Researcher: The target is a putative tellurite resistance protein B-like protein from Alphaproteobacteria.

Target sequence: MIERIKALILGANTPSARKSSQDALRIAVTALLVEASTMDGHFDEIERQTIRNLLKDRFDLSFDEIDTLLADAQGALEKSGGLYVFTHTIKETFDHTDRVRMIEMLWEVVYADGVLDDFESNLVRRIAGLLYVPDRESGEARKRVLEKMGNTASKP

Starting binder: SLEEIIPALQPLKQRLIGLYNIVQARADAEAEAGNKEESKAYVRVARRIRRLYRQARRLKRRVEREMQ

Predicted starting complex, target first:
Amino acid sequence: MIERIKALILGANTPSARKSSQDALRIAVTALLVEASTMDGHFDEIERQTIRNLLKDRFDLSFDEIDTLLADAQGALEKSGGLYVFTHTIKETFDHTDRVRMIEMLWEVVYADGVLDDFESNLVRRIAGLLYVPDRESGEARKRVLEKMGNTASKP
Amino acid sequence: SLEEIIPALQPLKQRLIGLYNIVQARADAEAEAGNKEESKAYVRVARRIRRLYRQARRLKRRVEREMQ
Repeated sequence: MIERIKALILGANTPSARKSSQDALRIAVTALLVEASTMDGHFDEIERQTIRNLLKDRFDLSFDEIDTLLADAQGALEKSGGLYVFTHTIKETFDHTDRVRMIEMLWEVVYADGVLDDFESNLVRRIAGLLYVPDRESGEARKRVLEKMGNTASKP
Repeated sequence: SLEEIIPALQPLKQRLIGLYNIVQARADAEAEAGNKEESKAYVRVARRIRRLYRQARRLKRRVEREMQ
């Protein structure tokens, strides 16, 4: 399984249709995470490591495969005319539960350094709208992320 | 005074978020319609607005540190 997933990411041994579908999803997820994280061209190490861990957990990839995926997603962002191509891919592939999980991942990235900025909050809410995730469910996902961070600090 | 700059910068930051949303919505609509070059033009404008937002935020943070 892992070796077949590695082949899909690298593209060396994957049939054209299967490679295109799975690669597109992985690139779309990664592109949204990268877009949410980049501040002033400063893609800091905390944000990068958070994205790497989220991708490893979601796709069960090696870190080398994840670094390749990050580079591919950055290239796709440079070529895209906006977020639509990525949100469209996710809507067509993810069910509602997976789309809510996507929003939760975005909240994890924007909270990675412990400080939420109004721009980043706005961006996550905008993506949630594009994925048809209601404000209530996005807010609940945000609270789960904050609870997770609070539990690692001092919460009983 | 520096004390007056901080409250003036917050509405500016909020207006830049609003403008970003308008421009990015146009970029997304053009991409959905298949108009890739038009969409990219809107994305370039949105990225400039995001850069202006970051500059306003950095200025506000600098002023806050000078007040300490």

Every structure and outcome here is computed by a prediction model, with no binding measured.

The first trial makes Tyr53→Arg and Arg54→Lys in the binder's second helix. Tyr53 hydrogen-bonds to the target's Asp117 and rests against it and Phe119, while Arg54 forms a salt bridge with the target's Asp40. Is the pair harmful or helpful?

Modeller: Very harmful, the prediction says. The variant has no reliable docked position, so there are no new contacts to read. Lysine keeps the charge at 54, which makes the lost aromatic ring at 53 a suspect, but the changes aren't separated.

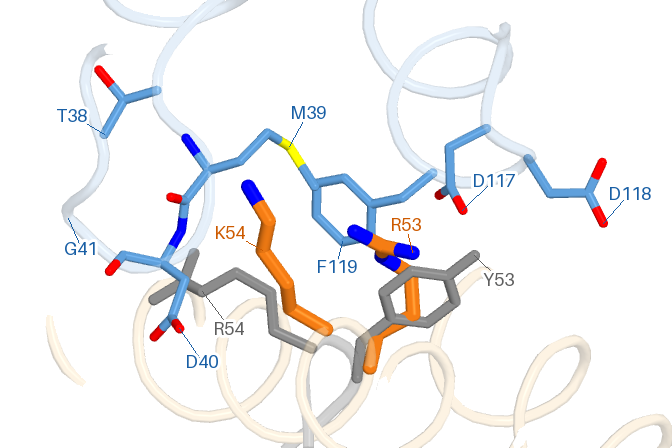
Tyr53→Arg and Arg54→Lys overlaid on the parent pose near the target's Asp40, Asp117 and Phe119, with old side chains gray, new ones orange and target residues blue. The close-ups each come from a single predicted structure, whose polar contacts are dashed; the text goes by what most predictions agree on, which may be fewer bonds.

Researcher: Glu32, in the binder's first helix, lies against the target's Tyr84, and Val43, in the second, against its Gly81. Do Glu32→Ile and Val43→Ala strengthen or weaken the complex?

Modeller: They do neither in the prediction, and the parent sequence stays. Each new residue touches the same partner as before, suggesting that these contacts need neither the charge at 32 nor valine's full bulk at 43.

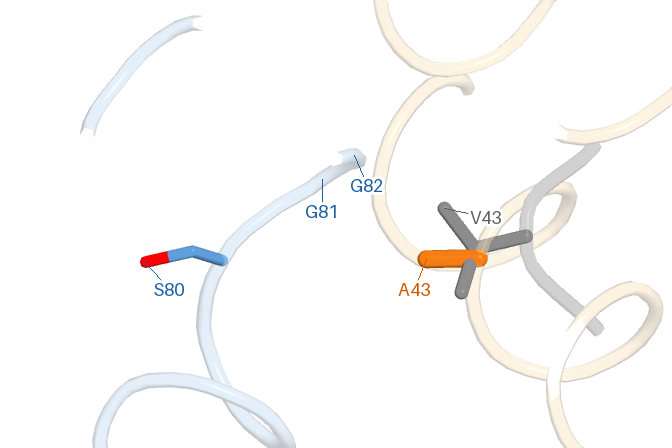
Val43→Ala beside the target's Ser80, Gly81 and Gly82.

Researcher: The binder's Gln24 lies along the target's Arg126 and makes a backbone hydrogen bond with it. Should Gln24→Asn, together with Tyr53→Arg at the Asp117 and Phe119 contact, be avoided?

Modeller: Yes, predicted binding drops sharply, and again the placement is uncertain. Both variants with Arg53 behave this way, which suggests that a charge complementary to the target's Asp117 cannot replace the ring. The shorter Asn24 may also contribute.

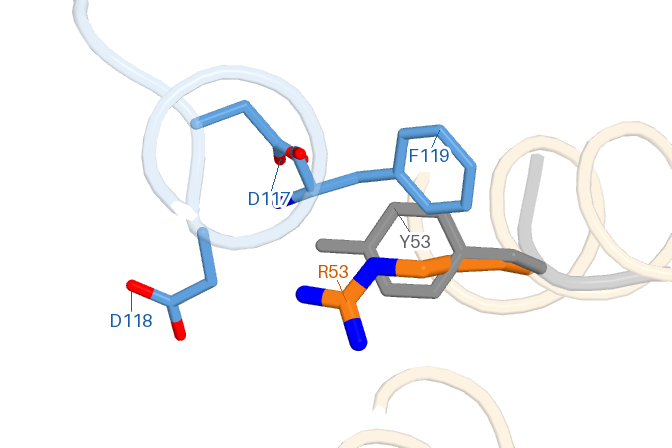
Tyr53→Arg overlaid on the parent pose by the target's Asp117, Asp118 and Phe119.

Researcher: The binder's Ile17 sits against the target's Asp118, Phe119 and Asn122, and Arg54 pairs with its Asp40. With Ile17→His and Arg54→Tyr, does the variant retain, exceed or fall short of the parent sequence's predicted binding?

Modeller: It falls far short. His17 keeps the same neighbours, now hydrogen-bonding to Asn122, while Tyr54 gives up the salt bridge to lie on the target's Thr38 and Phe119. The binder also loses its hydrogen bonds from Gln14 and Asn21, and Glu32's contact. The first helix probably seats less well.

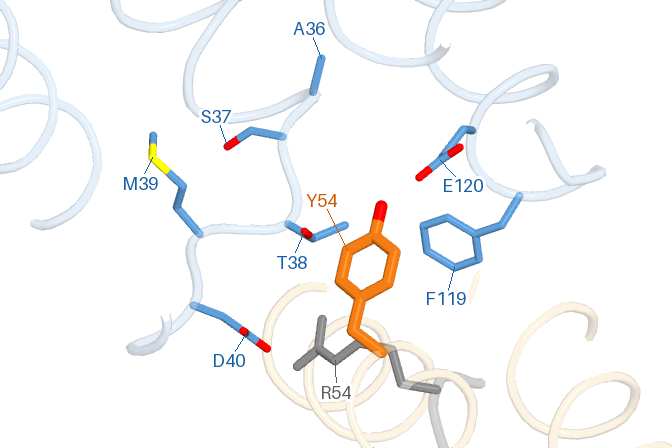
Arg54→Tyr near the target's Thr38, Asp40 and Phe119.

Researcher: The binder's Ala25 only grazes the target's Arg126, and Arg47 hydrogen-bonds to the backbone of its Leu77. Do Ala25→Arg and Arg47→Lys favour binding or disfavour it?

Modeller: Neither, by the prediction, so they aren't kept. Arg25 still hardly reaches Arg126, and Lys47 merely brushes the target's Leu77 and Glu78. That backbone hydrogen bond seems dispensable, at least with lysine in place.

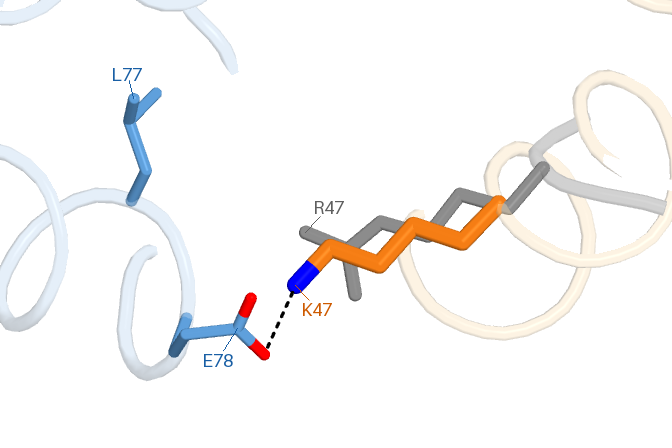
Arg47→Lys beside the target's Leu77 and Glu78.

Researcher: Take Gln24→His, at the binder's contact with the target's Arg126, and Arg57→Phe, where the arginine lies against the target's Asp117 in a salt bridge. Tell me plainly whether they help or harm.

Modeller: They harm predicted binding. His24 hydrogen-bonds to Arg126 and touches the target's Leu83, but Phe57 finds no lasting partner, and the binder's Arg54 stops packing against Asp40. A likely cost is that phenylalanine offers a carboxylate neither charge nor hydrogen bonds.

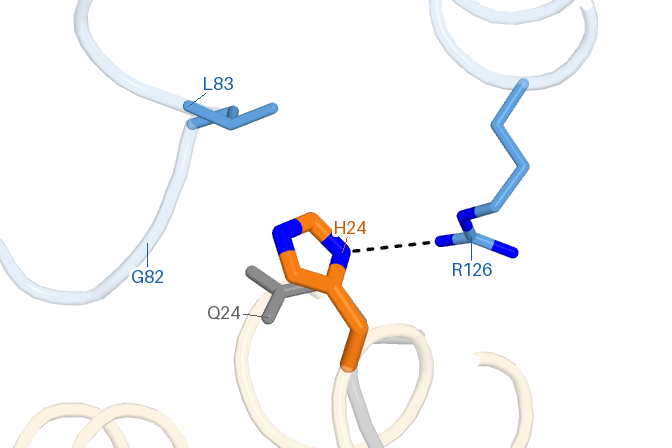
Gln24→His near the target's Gly82, Leu83 and Arg126.

Researcher: The binder's Ala27 just brushes the target's Gly81, while Tyr53 engages its Asp117 and Phe119. Are Ala27→Gln and Tyr53→Pro harmful or helpful?

Modeller: Severely harmful, apparently, as the model cannot settle on a bound arrangement. Proline removes the ring and hydroxyl, and lacks the backbone amide hydrogen that a helix needs. That could suffice, though Gln27's share is unknown.

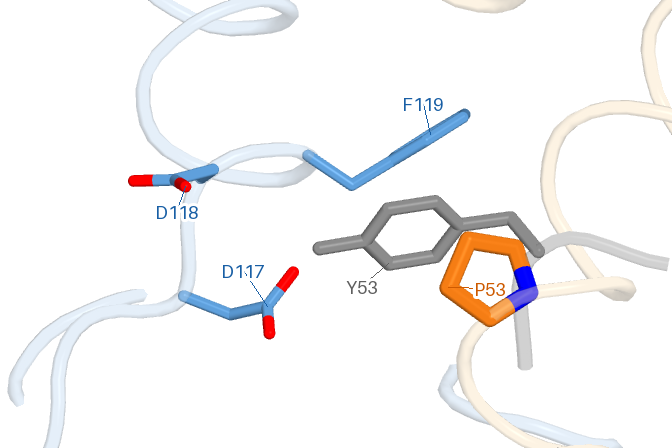
Tyr53→Pro overlaid on the parent pose beside the target's Asp117, Asp118 and Phe119.

Researcher: Ile17→Val and Glu32→Asp each shorten a binder side chain, one touching the target's Asp118, Phe119 and Asn122, the other its Tyr84. Do they strengthen or weaken the complex?

Modeller: They greatly weaken the predicted complex, leaving no dependable pose. Reach may matter even when the chemistry is conserved, and both new residues are poorer helix formers. Without contacts, that remains a guess.

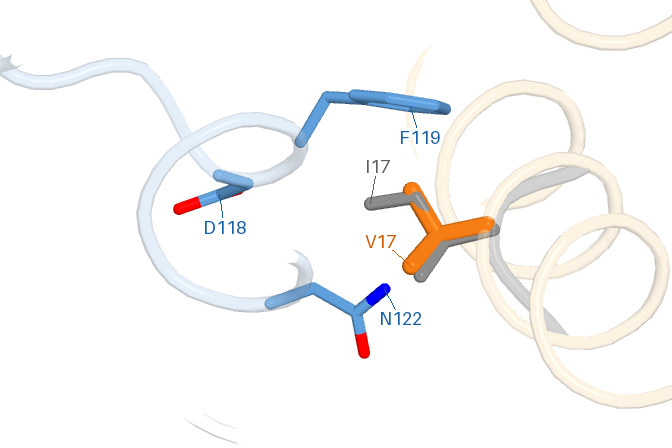
Ile17→Val overlaid on the parent pose near the target's Asp118, Phe119 and Asn122.

Researcher: The binder's Lys40 skims the target's Lys79 to Gly81. Its Arg50 rests on the target's Phe119 and holds Glu35 by a salt bridge and a backbone hydrogen bond. Should Lys40→Leu with Arg50→Tyr be avoided?

Modeller: Yes, modelled binding drops. Leu40 settles on Gly81, Tyr50 on the target's Met39 and Phe119, and the binder's Tyr20 also reaches Met39. But the Glu35 interactions go, as does Arg54's packing on the target's Asp40. The added nonpolar contact apparently doesn't compensate.

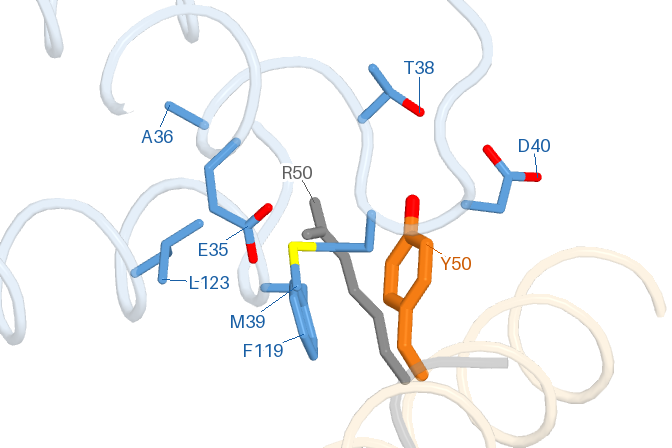
Arg50→Tyr among the target's Glu35, Met39 and Phe119.

Researcher: The binder's Asp28 forms a salt bridge with the target's Arg126, hydrogen-bonds to the backbone of Leu83 and Tyr84, and leans on Tyr84. Pair Asp28→Leu with Arg50→His at the Glu35 contact. Does predicted binding match, exceed or fall short of the parent sequence's?

Modeller: It falls short. Leu28 keeps only the Tyr84 packing, and His50 only the target's Phe119. The binder's Val43 gains the target's Gly82, while Glu32 leaves Tyr84. Both changes remove a charge pair, so either could be responsible.

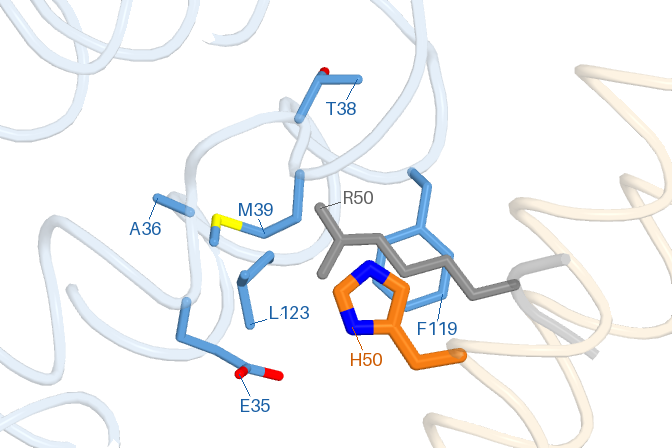
Arg50→His near the target's Glu35 and Phe119.

Researcher: Do Gln24→Arg, facing the target's Arg126, and Arg50→Lys, facing its Glu35 and Phe119, favour binding or disfavour it?

Modeller: They strongly disfavour it in the model. Lys50 keeps Phe119 and the hydrogen bond to Glu35's backbone, but the salt bridge passes to Arg24, which also contacts the target's Leu83 and Arg126. The binder's Arg54 loses its packing on Asp40. Like charges meeting at Arg126 may be costly, and no replacement for Arg50 has preserved its salt bridge.

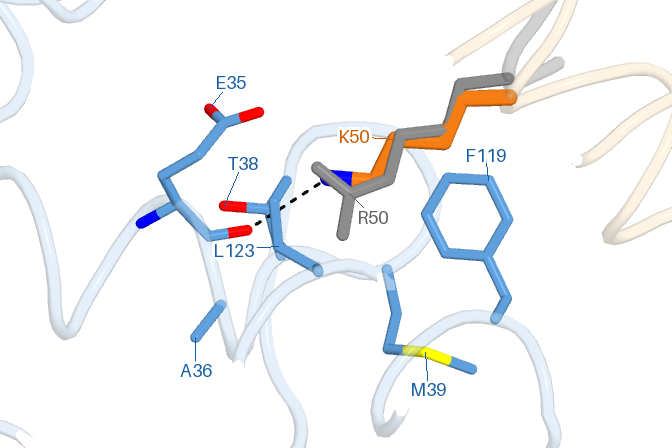
Arg50→Lys near the target's Glu35, Thr38 and Phe119.

Researcher: The binder's Gln24 contacts the target's Arg126, and Ala25 scarcely does. Tell me plainly whether Gln24→Glu with Ala25→Asp helps or harms.

Modeller: It helps predicted binding, and this becomes the parent sequence. Glu24 still lies along Arg126, though without the backbone hydrogen bond, and Asp25 forms a salt bridge with it. The binder's Val43 also picks up the target's Gly82. Negative charge around that arginine is the likely benefit, with the credit shared.

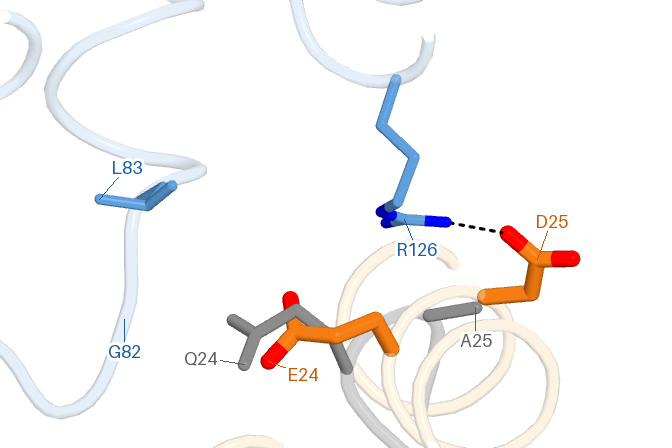
Gln24→Glu and Ala25→Asp by the target's Leu83 and Arg126.

Researcher: The binder's Val43 now covers the target's Gly81 and Gly82, and Arg47 bonds to its Leu77 backbone. Are Val43→Thr and Arg47→Ala harmful or helpful?

Modeller: Harmful, according to the prediction. Thr43 hardly meets the glycines, and Ala47 only grazes Gly81. Other changes at both positions were tolerated separately, so perhaps the problem is loosening both holds on this region at once.

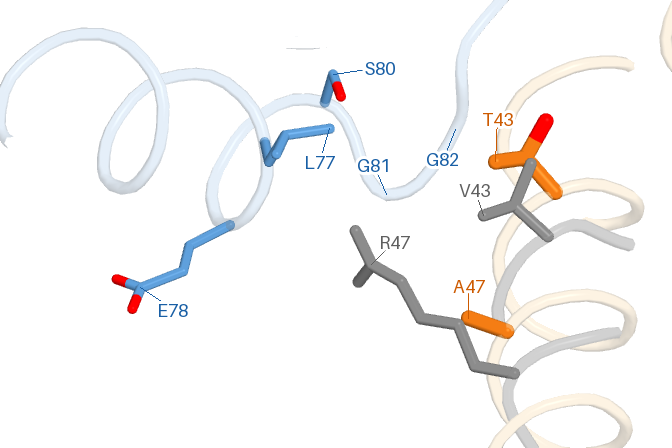
Val43→Thr and Arg47→Ala near the target's Leu77, Gly81 and Gly82.

Researcher: The binder's Gln14 hydrogen-bonds to the target's Asp118, and Ala31 sits against its Tyr84. Do Gln14→Tyr and Ala31→Leu strengthen or weaken the complex?

Modeller: They weaken the modelled complex. Tyr14 touches Asp118 without the hydrogen bond, and Leu31 stays on Tyr84. The binder's Arg54 gains a hydrogen bond to the target's Thr38 backbone. Possibly the extra bulk adds too little to repay the bond lost at Asp118.

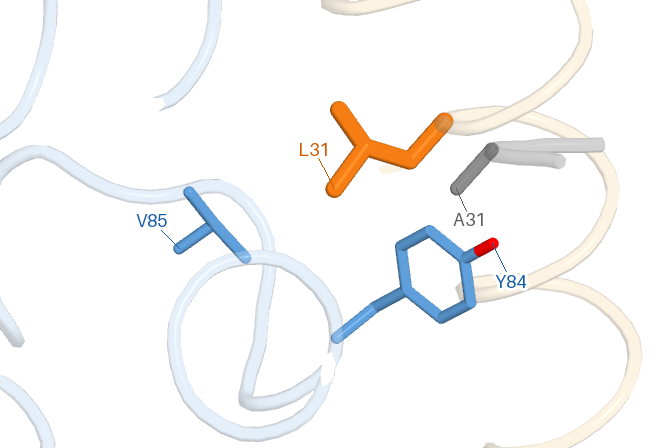
Ala31→Leu beside the target's Tyr84 and Val85.

Researcher: Should Glu24→Asp with Tyr53→Leu be avoided? The binder's Glu24 lies on the target's Arg126, and Tyr53 spans its Asp117 and Phe119.

Modeller: Yes, computed binding falls steeply. Asp24 keeps its contact and forms a salt bridge with Arg126, whereas Leu53 holds Phe119 but loses Asp117. A new salt bridge from the binder's Lys13 to Asp117 doesn't rescue it. The likeliest reading is that position 53 needs both ring and hydroxyl.

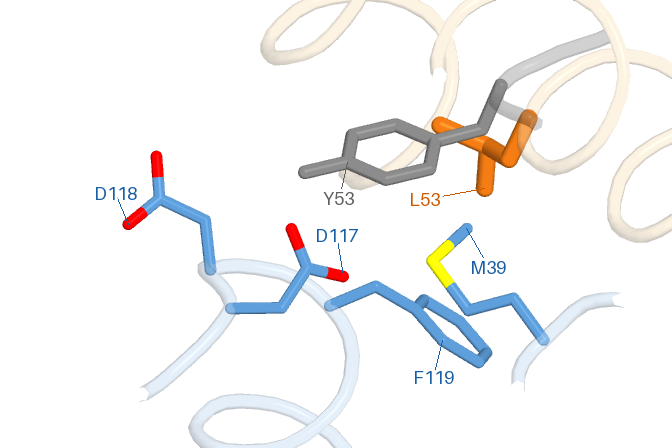
Tyr53→Leu near the target's Met39, Asp117 and Phe119.

Researcher: In the current parent sequence, neither Pro11 nor Ser39 touches the target consistently. With Pro11→Asp and Ser39→Ala, is predicted binding retained, exceeded or reduced?

Modeller: Exceeded, and both changes carry forward. Asp11 stays clear of the target, while Ala39 nestles against its Gly81. The binder's Asn21 gains the target's Arg126, and Val43 loses Gly82. These small shifts explain little; removing proline and adding alanine may instead steady the helices.

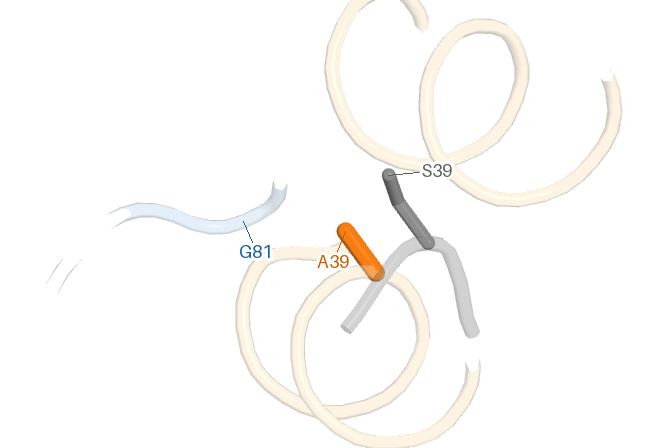
Ser39→Ala beside the target's Gly81.

Researcher: The binder's Asp28 now makes just its salt bridge with the target's Arg126, and Arg57 lies against Asp117 in another. Do Asp28→Thr and Arg57→Lys favour binding or disfavour it?

Modeller: They favour it in the prediction, giving a new parent sequence. Thr28 trades the salt bridge for packing on the target's Tyr84, Lys57 keeps arginine's interactions, and the binder's Asn21 leaves Arg126. The Leu28 variant also dropped that bridge and fared worse, but it lacked Arg50 and the acids at 24 and 25, which may now make Asp28's charge redundant.

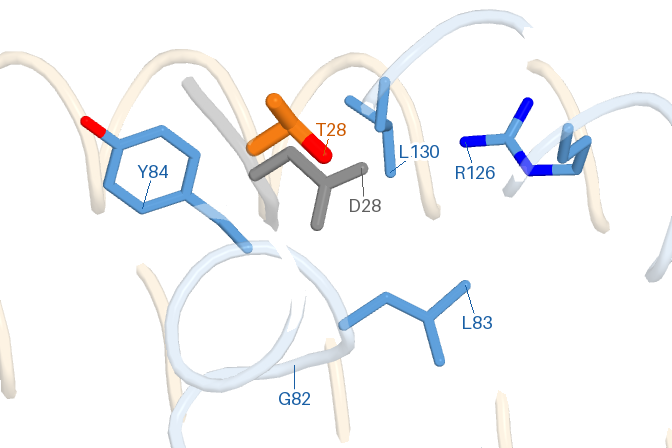
Asp28→Thr near the target's Tyr84 and Arg126.

Researcher: The binder's Glu24 now both lies along the target's Arg126 and forms a salt bridge with it, and Glu32 touches its Tyr84. Tell me plainly whether Glu24→Leu with Glu32→Gln helps or harms.

Modeller: It harms predicted binding badly. Both residues keep their packing partners, but the salt bridge goes, along with the hydrogen bond from the binder's Gln10 to the target's Asp118. Since uncharged isoleucine was tolerated at 32, the lost charge at 24 is the likelier cause.

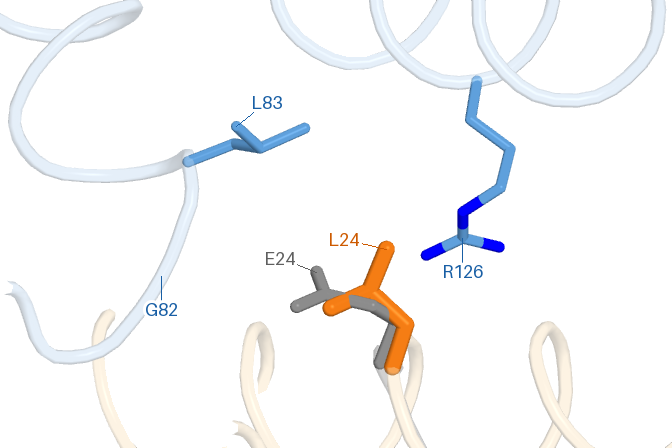
Glu24→Leu near the target's Leu83 and Arg126.

Researcher: Which design comes out best overall?

Modeller: The one carrying Pro11→Asp, Gln24→Glu, Ala25→Asp, Asp28→Thr, Ser39→Ala and Arg57→Lys. It is predicted to bind far better than the starting binder, with a confidently modelled interface.

Its sequence is: SLEEIIPALQDLKQRLIGLYNIVEDRATAEAEAGNKEEAKAYVRVARRIRRLYRQAKRLKRRVEREMQ

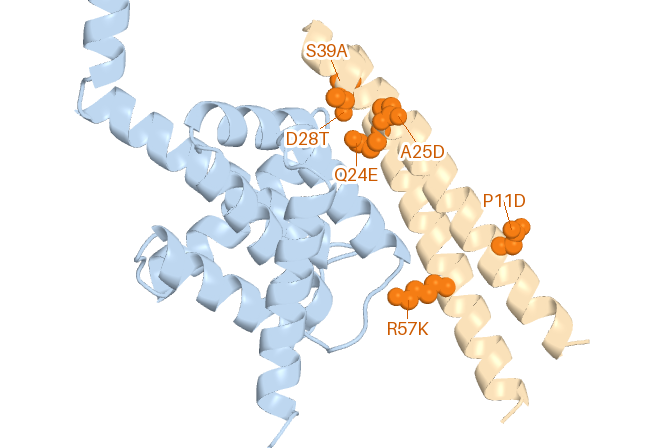
The whole final complex, with the target pale blue, the binder pale orange and side chains that differ from the start as orange spheres.

Researcher: What does this target want from a binder?

Modeller: The predictions favour matched charges around an aromatic contact, although paired changes leave each residue's role an inference. On the binder's second helix, they favour Tyr53 against the target's Met39, Asp117 and Phe119, flanked by positive side chains: Arg50 for the target's Glu35, Arg54 for its Asp40, and lysine or arginine at 57 for its Asp117. The binder's Ala39 and Val43 offer compact nonpolar surfaces to the target's Gly81.

On the first helix, they favour Glu24 and Asp25 around the target's Arg126, Ile17 and Tyr20 against its Phe119, and amides at 10, 14 and 21 to hydrogen-bond with its Asp118 and Asn122. The binder's Thr28, Ala31 and Glu32 cover the target's Tyr84.

They argue against replacing the binder's Tyr53, Arg50, Arg54 or Ile17, even with similar residues, against a positive or nonpolar side chain at 24, and against trading salt bridges or hydrogen bonds for bulk.